# Designing a nanobody against an eL8/eL30/eS12/Gadd45 domain

The target is a ribosomal protein eL8/eL30/eS12/Gadd45 domain-containing protein, possibly just one domain of it.

Target sequence: MNLQNLGLLKKAGKIIVGRKAIKYKKKKIKLIILARDLSYRSRRDIQLFAEKNGIDIIIGPTMSEIGEALGSRPVGIIGVCGPYHSLILRK

Starting nanobody, numbered sequentially along the chain: QVQLQESGGGLVQAGGSLRLSCAASGRTDEIFSMGWFRQAPGKEREFVAAIDLNLGTTNYADSVKGRFTISRDNAKNTVYLQMNSLKPEDTAVYYCAAQVTWTTRGRFDYWGQGTQVTVSS

Folding the sequences together gives this model.
């Protein structure tokens, strides 16, 4: 995943942080990114939510790495509200 | 990157059984699902079975339901296809595939090189 592009999307207001915000704004979300060190129970819960709502998921870097890219504390779950192909293109 | 290596193919008589294995390596923590496809000579590649590595949910093609079982190891980097009651029409190259983007419309992003299964009458 391209962490520079994640930071740019945050600056553009296209990033939603956390489970609660994602659930409230689910209609705007096109991609959910899960931290690779998220618990399997939390990952499973979000996979079920995303399936119900037709939202794509990818596994991103660690919670700490995501937090650093966003200029925040460690974050396990984020939503992307716009085009996300630049985040998930294979290098 | 994700690399997939199939094994366990071979020649077997009709009514027999084989167990295929697929080992994933590389960035395996990004895989949501692994599965099997097959392609007989002159035919299109067809879906056989898949398993969600986290949820354990399985899906099968109608042609193999009740005969084939997909499973995974505890490390979630190897999947197995137990093929029972094999028929000559099961003869094909079997490909392992991995999905790194999960969705109801998801595609398999990575593919193995295939292993030959031949079922003689």
């Amino acid at each position: 995943m391209n962490l520079q592009n994640l930071g740019l999307l945050k600056k553009a207001g296209k990033i939603i942080v956390g489970r609660k915000a994602i659930k409230y704004k689910k209609k705007k979300i096109k991609l959910i990114i899960l931290a690779r060190d998220l618990s399997y129970r939390s990952r499973r819960d979000i996979q079920l939510f995303a399936e119900k709502n037709g939202i794509d998921i990818i596994i991103g870097p660690t919670m700490s790495e995501i937090g650093e890219a966003l200029g925040s504390r460690p974050v396990g779950i984020i939503g992307v509200c716009g085009p996300y192909h630049s985040l998930i293109l294979r290098k | 990157q994700v690399q997939l290596q199939e094994s366990g193919g071979g020649l077997v008589q009709a009514g027999g059984s084989l167990r295929l294995s697929c080992a994933a390596s590389g960035r395996t923590d990004e895989i949501f699902s692994m599965g099997w496809f097959r392609q007989a000579p002159g035919k299109e590649r067809e879906f056989v079975a898949a398993i969600d590595l986290n949820l354990g949910t399985t899906n099968y093609a109608d042609s193999v339901k009740g005969r084939f079982t997909i499973s995974r190891d505890n490390a979630k980097n190897t999947v197995y296809l137990q093929m029972n009651s094999l028929k000559p029409e099961d003869t094909a190259v079997y490909y392992c595939a991995a999905q790194v983007t999960w969705t109801t419309r998801g595609r398999f992003d990575y593919w193995g090189q295939g292993t030959q299964v031949t079922v003689s009458s």

All structures and binding effects here are predictions from modelled interfaces, not measurements.

## Design 1: D29E and N54I

D29E in the nanobody's CDR1 loop and N54I in CDR2 give a poorer predicted binder than the start. The model places neither design reliably on the target, so contacts cannot explain the difference.

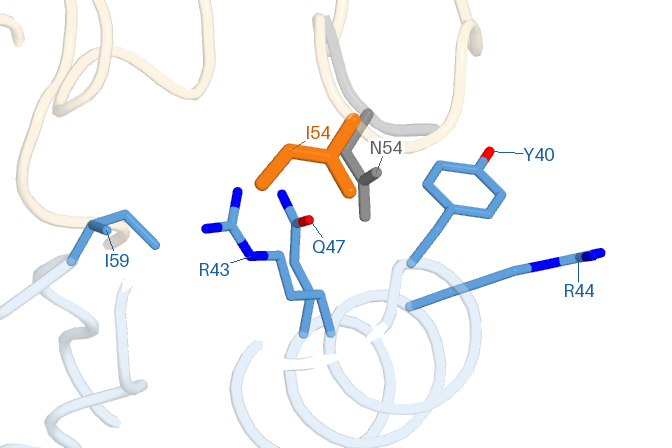
N54I near target Y40, R43, R44 and Q47, with the old side chain gray, the new one orange and target residues blue. Each close-up shows one of several predicted models, with close polar atoms joined by dashes; a bond that most other predictions lack is treated as absent in the text.

## Design 2: F32V

With F32V in CDR1, the starting nanobody is less likely to bind, by the model. A large aromatic ring gives way to a small branched side chain, but the docking remains too uncertain to say what is lost.

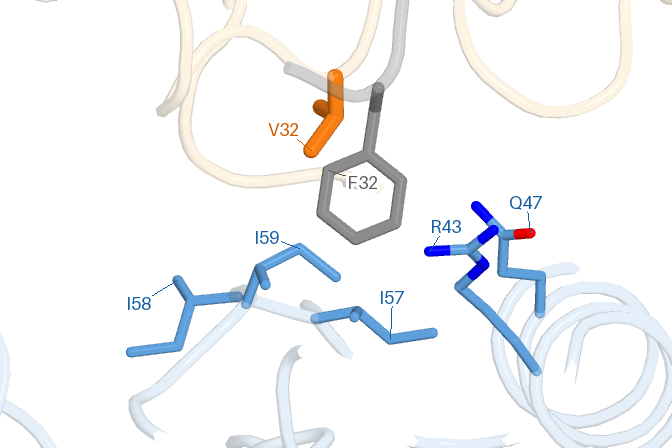
F32V near target Q47, I57, I58 and I59.

## Design 3: D29L and D52I

D29L in CDR1 and D52I in CDR2 also make a poorer predicted binder. Both replace an acid with a hydrocarbon, again without a dependable pose to interpret. The start remains the best design so far.

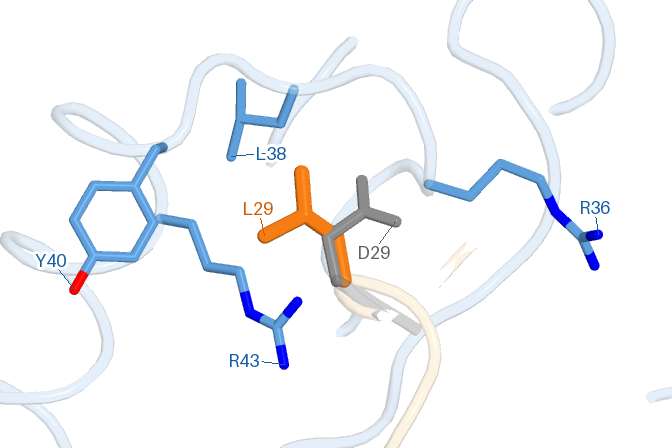
D29L near target R36, Y40 and R43, with the old binder overlaid on the new pose.

## Design 4: T103N

T103N in CDR3 makes the nanobody far more likely to bind, by the model, and is carried forward. A well-defined complex appears, yet the new asparagine only grazes target D56, too little to explain the gain. Threonine branches close to the backbone and asparagine does not, so the substitution may let CDR3 adopt a shape that fits the target.

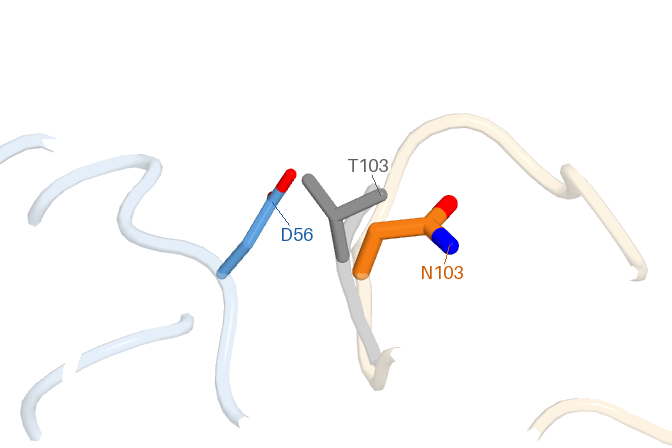
T103N beside target D56.

## Design 5: N54F and W102N

Adding N54F in CDR2 and W102N in CDR3 yields a much poorer predicted binder. F54 rests against Y40, R43 and R44 on a target helix, where the asparagine only brushed R43 and Q47. N102 keeps the backbone hydrogen bond to target I57 and adds a hydrogen bond to E51, but gives up the tryptophan's packing against A50, E51 and I57.

Elsewhere, binder T104 meets target G54, and binder D52 comes close to the like-charged target E51. The lost ring and this repulsion plausibly outweigh the gains, though neither substitution is tested alone.

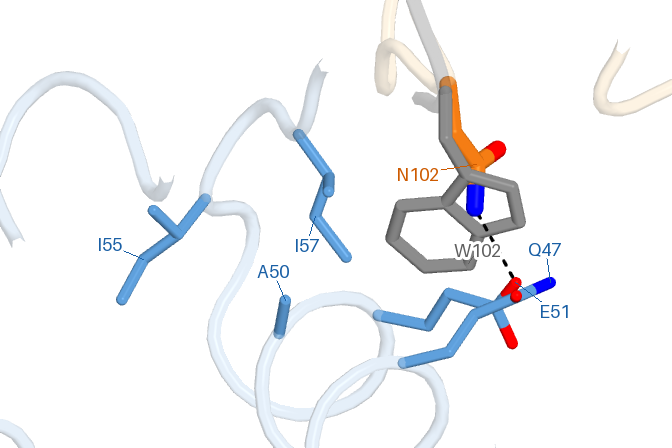
W102N among target A50, E51 and I57.

## Design 6: D29E and T104H

By the model, D29E with T104H in CDR3 is far less likely to bind than the best design so far. The longer E29 touches target R36 and makes a backbone hydrogen bond with R43, but lacks the aspartate's salt bridge to R36. H104 lies against target G54, whereas the threonine lay against E51. Binder R105 also loses its salt bridge to target D56, so weaker charge pairing may underlie the drop.

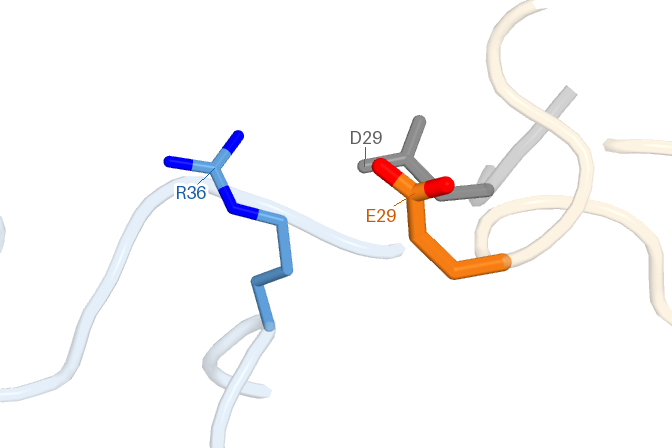
D29E beside target R36.

## Design 7: D52N, T101L and N103S

D52N in CDR2, with T101L and N103S in CDR3, gives a far poorer predicted binder. Previously D52 hydrogen-bonded to target Q47, T101 leaned on I58 and N103 skimmed D56. The variant has no reliable placement. Replacing the asparagine that first brought a defined complex may matter, but so may either other substitution.

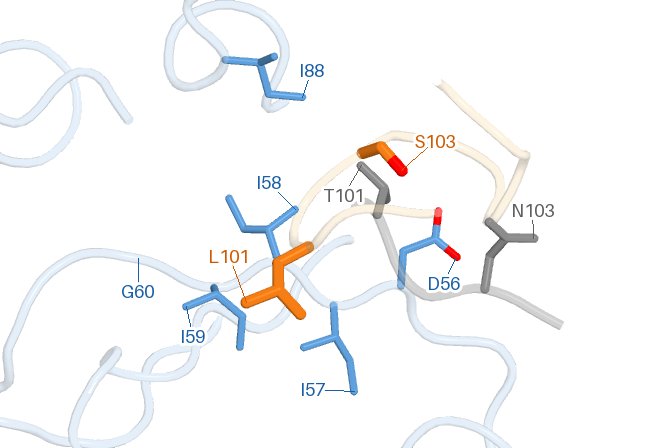
T101L and N103S near target D56, I57 and I58, with the variant overlaid on the earlier pose.

## Design 8: F32Y, N54G and V100F

Combining F32Y, N54G and the CDR3 substitution V100F leaves the nanobody much less likely to bind, by the model. F32 had nestled between Q47 on the target helix and I57, I58 and I59 on a strand, while N54 and V100 made only glancing contacts. The docking now becomes uncertain. An added hydroxyl at 32, a more flexible backbone at 54 or extra bulk at 100 could each be responsible.

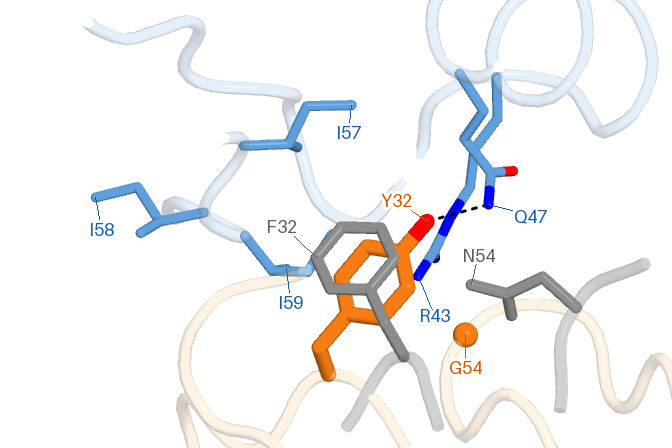
F32Y and N54G near target R43, Q47 and I57 to I59.

## Design 9: F32I

F32I alone produces a far poorer predicted binder. The ring's contacts with target Q47 and I57 to I59 give way to an unresolved pose. Isoleucine is also hydrophobic, so this patch probably needs phenylalanine's size and flat shape. The T103N design remains the best so far.

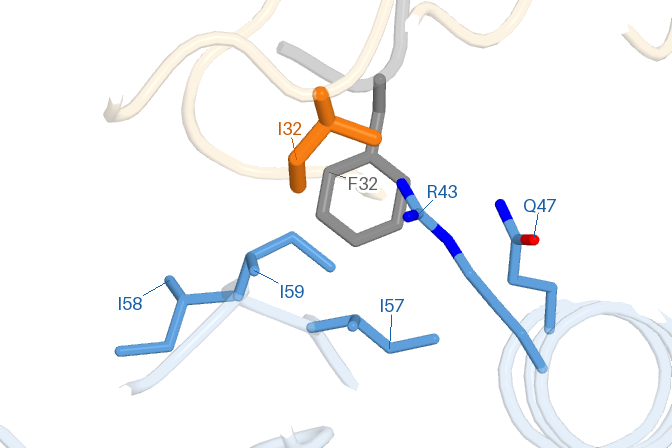
F32I facing target Q47 and I57 to I59.

## Design 10: L53F and T101H

L53F in CDR2 and T101H in CDR3 make a better predicted binder, and both are kept. Threonine 101 rested on target I58; histidine retains that contact, reaches D56 and L89, and hydrogen-bonds to D56. A polar ring suits a site where an acid neighbours hydrophobic side chains.

F53 lightly touches target Y40, where the leucine had no consistent partner, and binder E30 now lies against target R36. The histidine looks the larger contributor, but the pair is not separated.

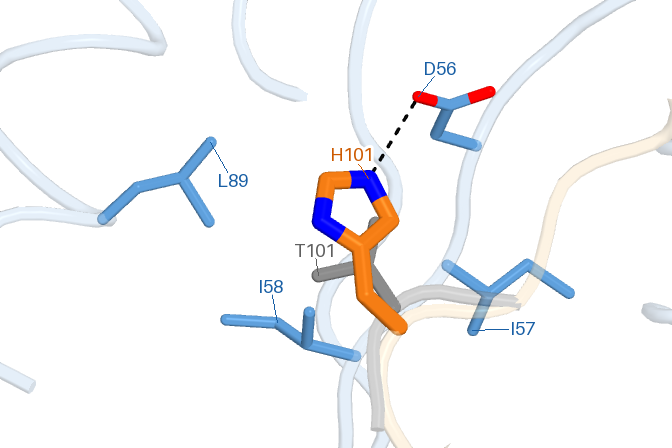
T101H among target D56, I58 and L89.

## Design 11: F32I

On this updated background, F32I makes the nanobody far less likely to bind, by the model. The phenylalanine had the same target partners, Q47 and I57 to I59, and without it the model again cannot settle on a complex. The added contacts of H101 apparently cannot make up for this ring.

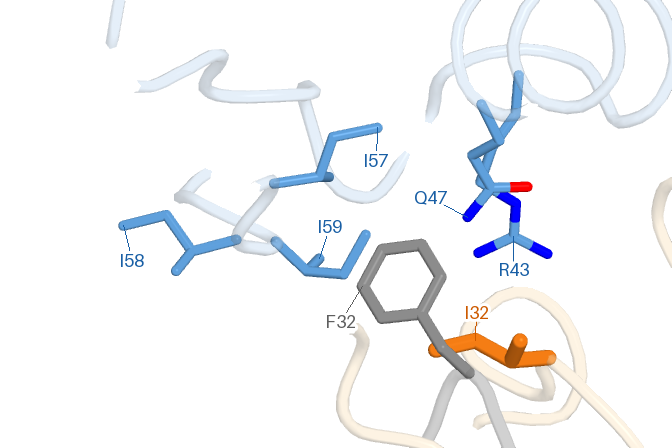
F32I near target R43, Q47 and I57 to I59.

## Design 12: D29Y, L55F and V100E

A much poorer predicted binder results from D29Y, L55F in CDR2 and V100E. D29 had a salt bridge to target R36 and a backbone hydrogen bond with R43, L55 sat against Q47 and L48, and V100 brushed I57 and I58. No trustworthy pose remains. Removing the acid beside an arginine and placing one beside isoleucines are both plausible costs.

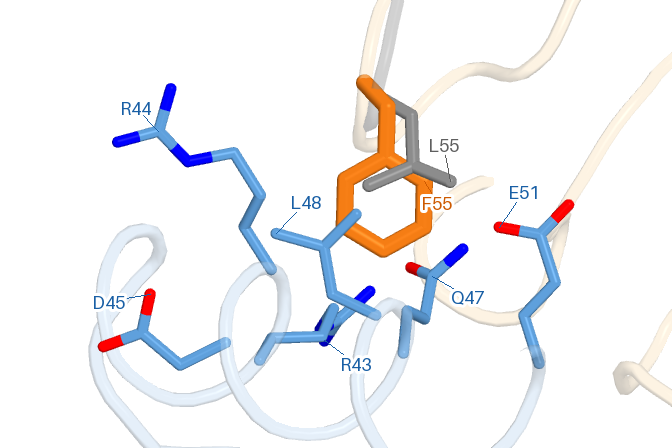
L55F near target Q47, L48 and E51, with the variant overlaid on the earlier pose.

## Design 13: R27M and Y110F

With R27M in CDR1 and Y110F in CDR3, the design is far less likely to bind, by the model. R27 sat near the similarly positive target R36, and Y110 had no regular target partner, yet the predicted docking loses its definition. The contacts do not explain this; either residue might support the nanobody's own loops.

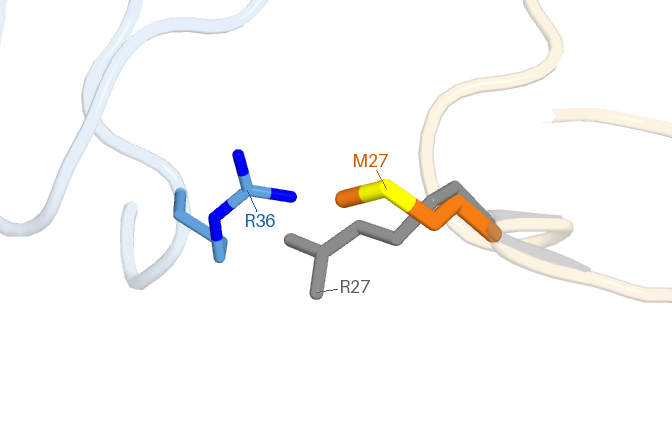
R27M near target R36, with the variant overlaid on the earlier pose.

## Design 14: F53Y, L55G and H101F

F53Y, L55G and H101F together give a far poorer predicted binder, which the model cannot place with confidence. F53 had only grazed target Y40, but glycine removes the side chain that met Q47 and L48. Phenylalanine at 101 keeps a ring but cannot supply histidine's hydrogen bond to target D56. Either loss could contribute.

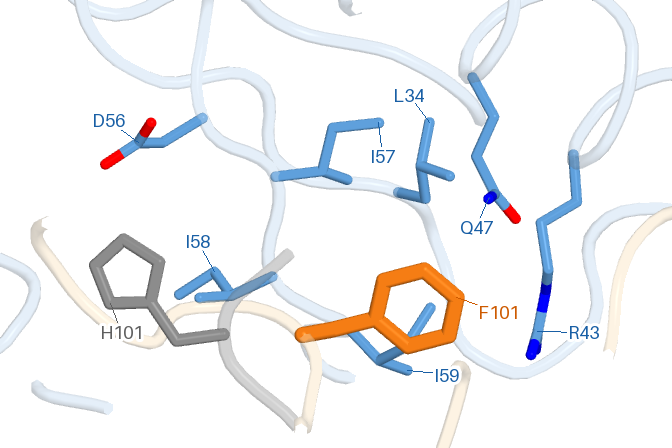
H101F near target D56, I57 and I58, with the variant overlaid on the earlier pose.

## Design 15: E30Y and W102I

The model finds the nanobody much less likely to bind with E30Y in CDR1 and W102I. E30 had touched target I59 and formed a salt bridge with R36. W102 had covered A50, E51 and I57, with a backbone hydrogen bond to I57. The variant's pose is uncertain, perhaps because it gives up both a charge pair and a broad aromatic surface.

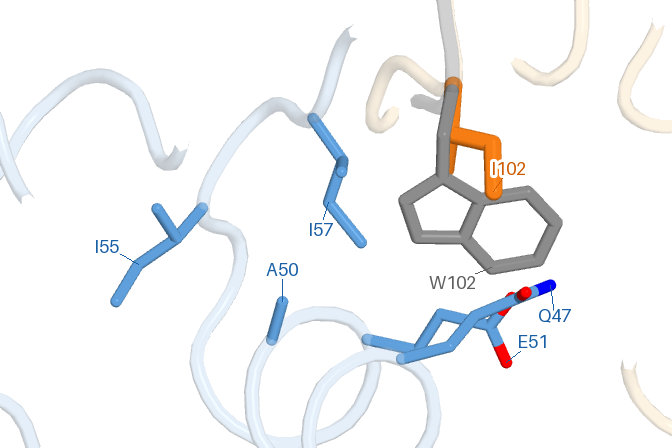
W102I near target A50, E51 and I57.

## Design 16: H101R and N103K

H101R and N103K make a far poorer predicted binder. K103 presses more closely on target D56 than the asparagine did, but R101 keeps only the I58 contact, losing D56 and L89. The binder also loses E30's packing against target R36, T104's against E51, and R105's salt bridge to D56. Although D56 is acidic, more positive side chains nearby seem to disrupt its existing partners.

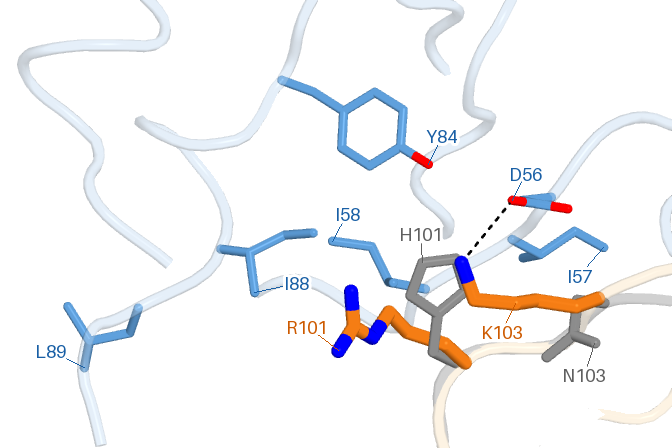
H101R and N103K near target D56, I58 and L89.

## Design 17: F32Q, N54F and L55Q

F32Q, N54F and L55Q leave the design far less likely to bind, by the model, and without a dependable pose. In the best design so far, N54 touches target R43, hydrogen-bonds to Q47 and makes a backbone hydrogen bond with Y40, while L55 meets Q47 and L48. Given the F32I results, removing the ring that faces target I57 to I59 could be enough, so this says little about 54 or 55.

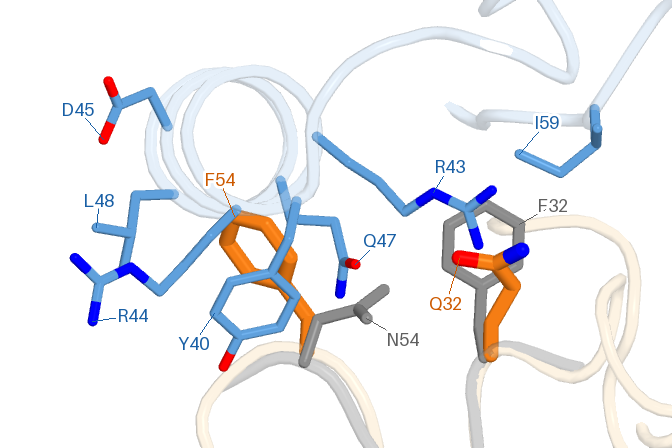
N54F and F32Q near target Y40, R43, Q47 and I59, with the variant overlaid on the earlier pose.

## Design 18: N54Y, L55R and W102F

N54Y, L55R and W102F give a better predicted binder and are all kept. Y54 preserves the backbone hydrogen bond with target Y40, spreads over Y40, R43, R44 and Q47, and hydrogen-bonds to R43 instead of Q47. Tyrosine offers both a flat face and a polar tip to this arginine-rich helix. R55 leaves target Q47 but stays against L48 and adds a salt bridge to E51.

F102 retains the tryptophan's contacts, including the backbone hydrogen bond to target I57, and also reaches Q47, which binder F32 no longer touches. Better coverage of the helix probably explains the gain, though no single substitution can be credited.

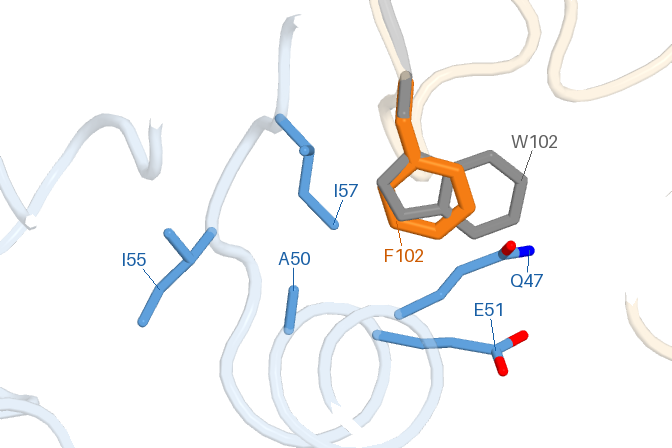
W102F among target Q47, A50, E51 and I57.

## The best design overall

Design 18 carries L53F, N54Y, L55R, T101H, W102F and T103N. It is a far better predicted binder than the start, with a confidently modelled interface.

Final sequence: QVQLQESGGGLVQAGGSLRLSCAASGRTDEIFSMGWFRQAPGKEREFVAAIDFYRGTTNYADSVKGRFTISRDNAKNTVYLQMNSLKPEDTAVYYCAAQVHFNTRGRFDYWGQGTQVTVSS

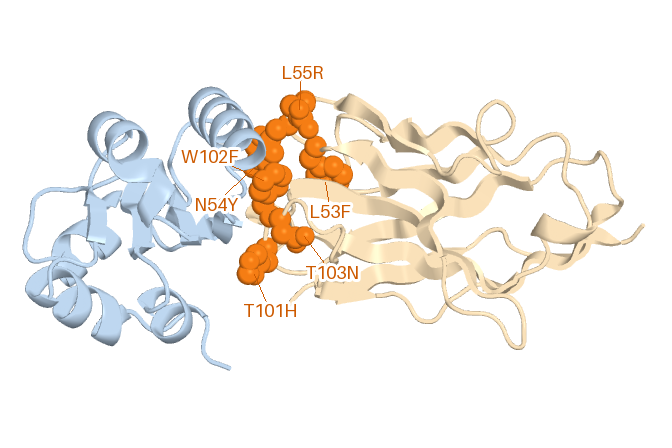
The final complex, with the target pale blue, the binder pale orange and side chains that differ from the start as orange spheres.

## What this target wants from a binder

The predictions favor a binder that spans the target's helix from Y40 to E51 and its strand from D56 to I59. Along the strand, they favor phenylalanine at binder position 32, against I57 and I59, and an aromatic ring at 102, bridging helix and strand while its backbone bonds to I57. Target D56 is best served by histidine at 101 and arginine at 105. Asparagine at 103 gives the clearest single gain, probably through loop shape.

Along the helix, the favored set is tyrosine at 54 across target Y40, R43 and R44, arginine at 55 paired with E51, and aspartate at 52 bonded to Q47. Binder F53 adds a backbone hydrogen bond with Y40, and T104 rests against E51. In CDR1, the predictions support keeping D29 and E30, which meet target R43 and I59 and, in earlier poses, pair with R36.

Replacing F32 with a smaller branched side chain is the most clearly disfavored move. On evidence from combined substitutions only, the predictions also argue against a non-aromatic residue at 102, extra positive charges around target D56, and removing the binder's acids near R36.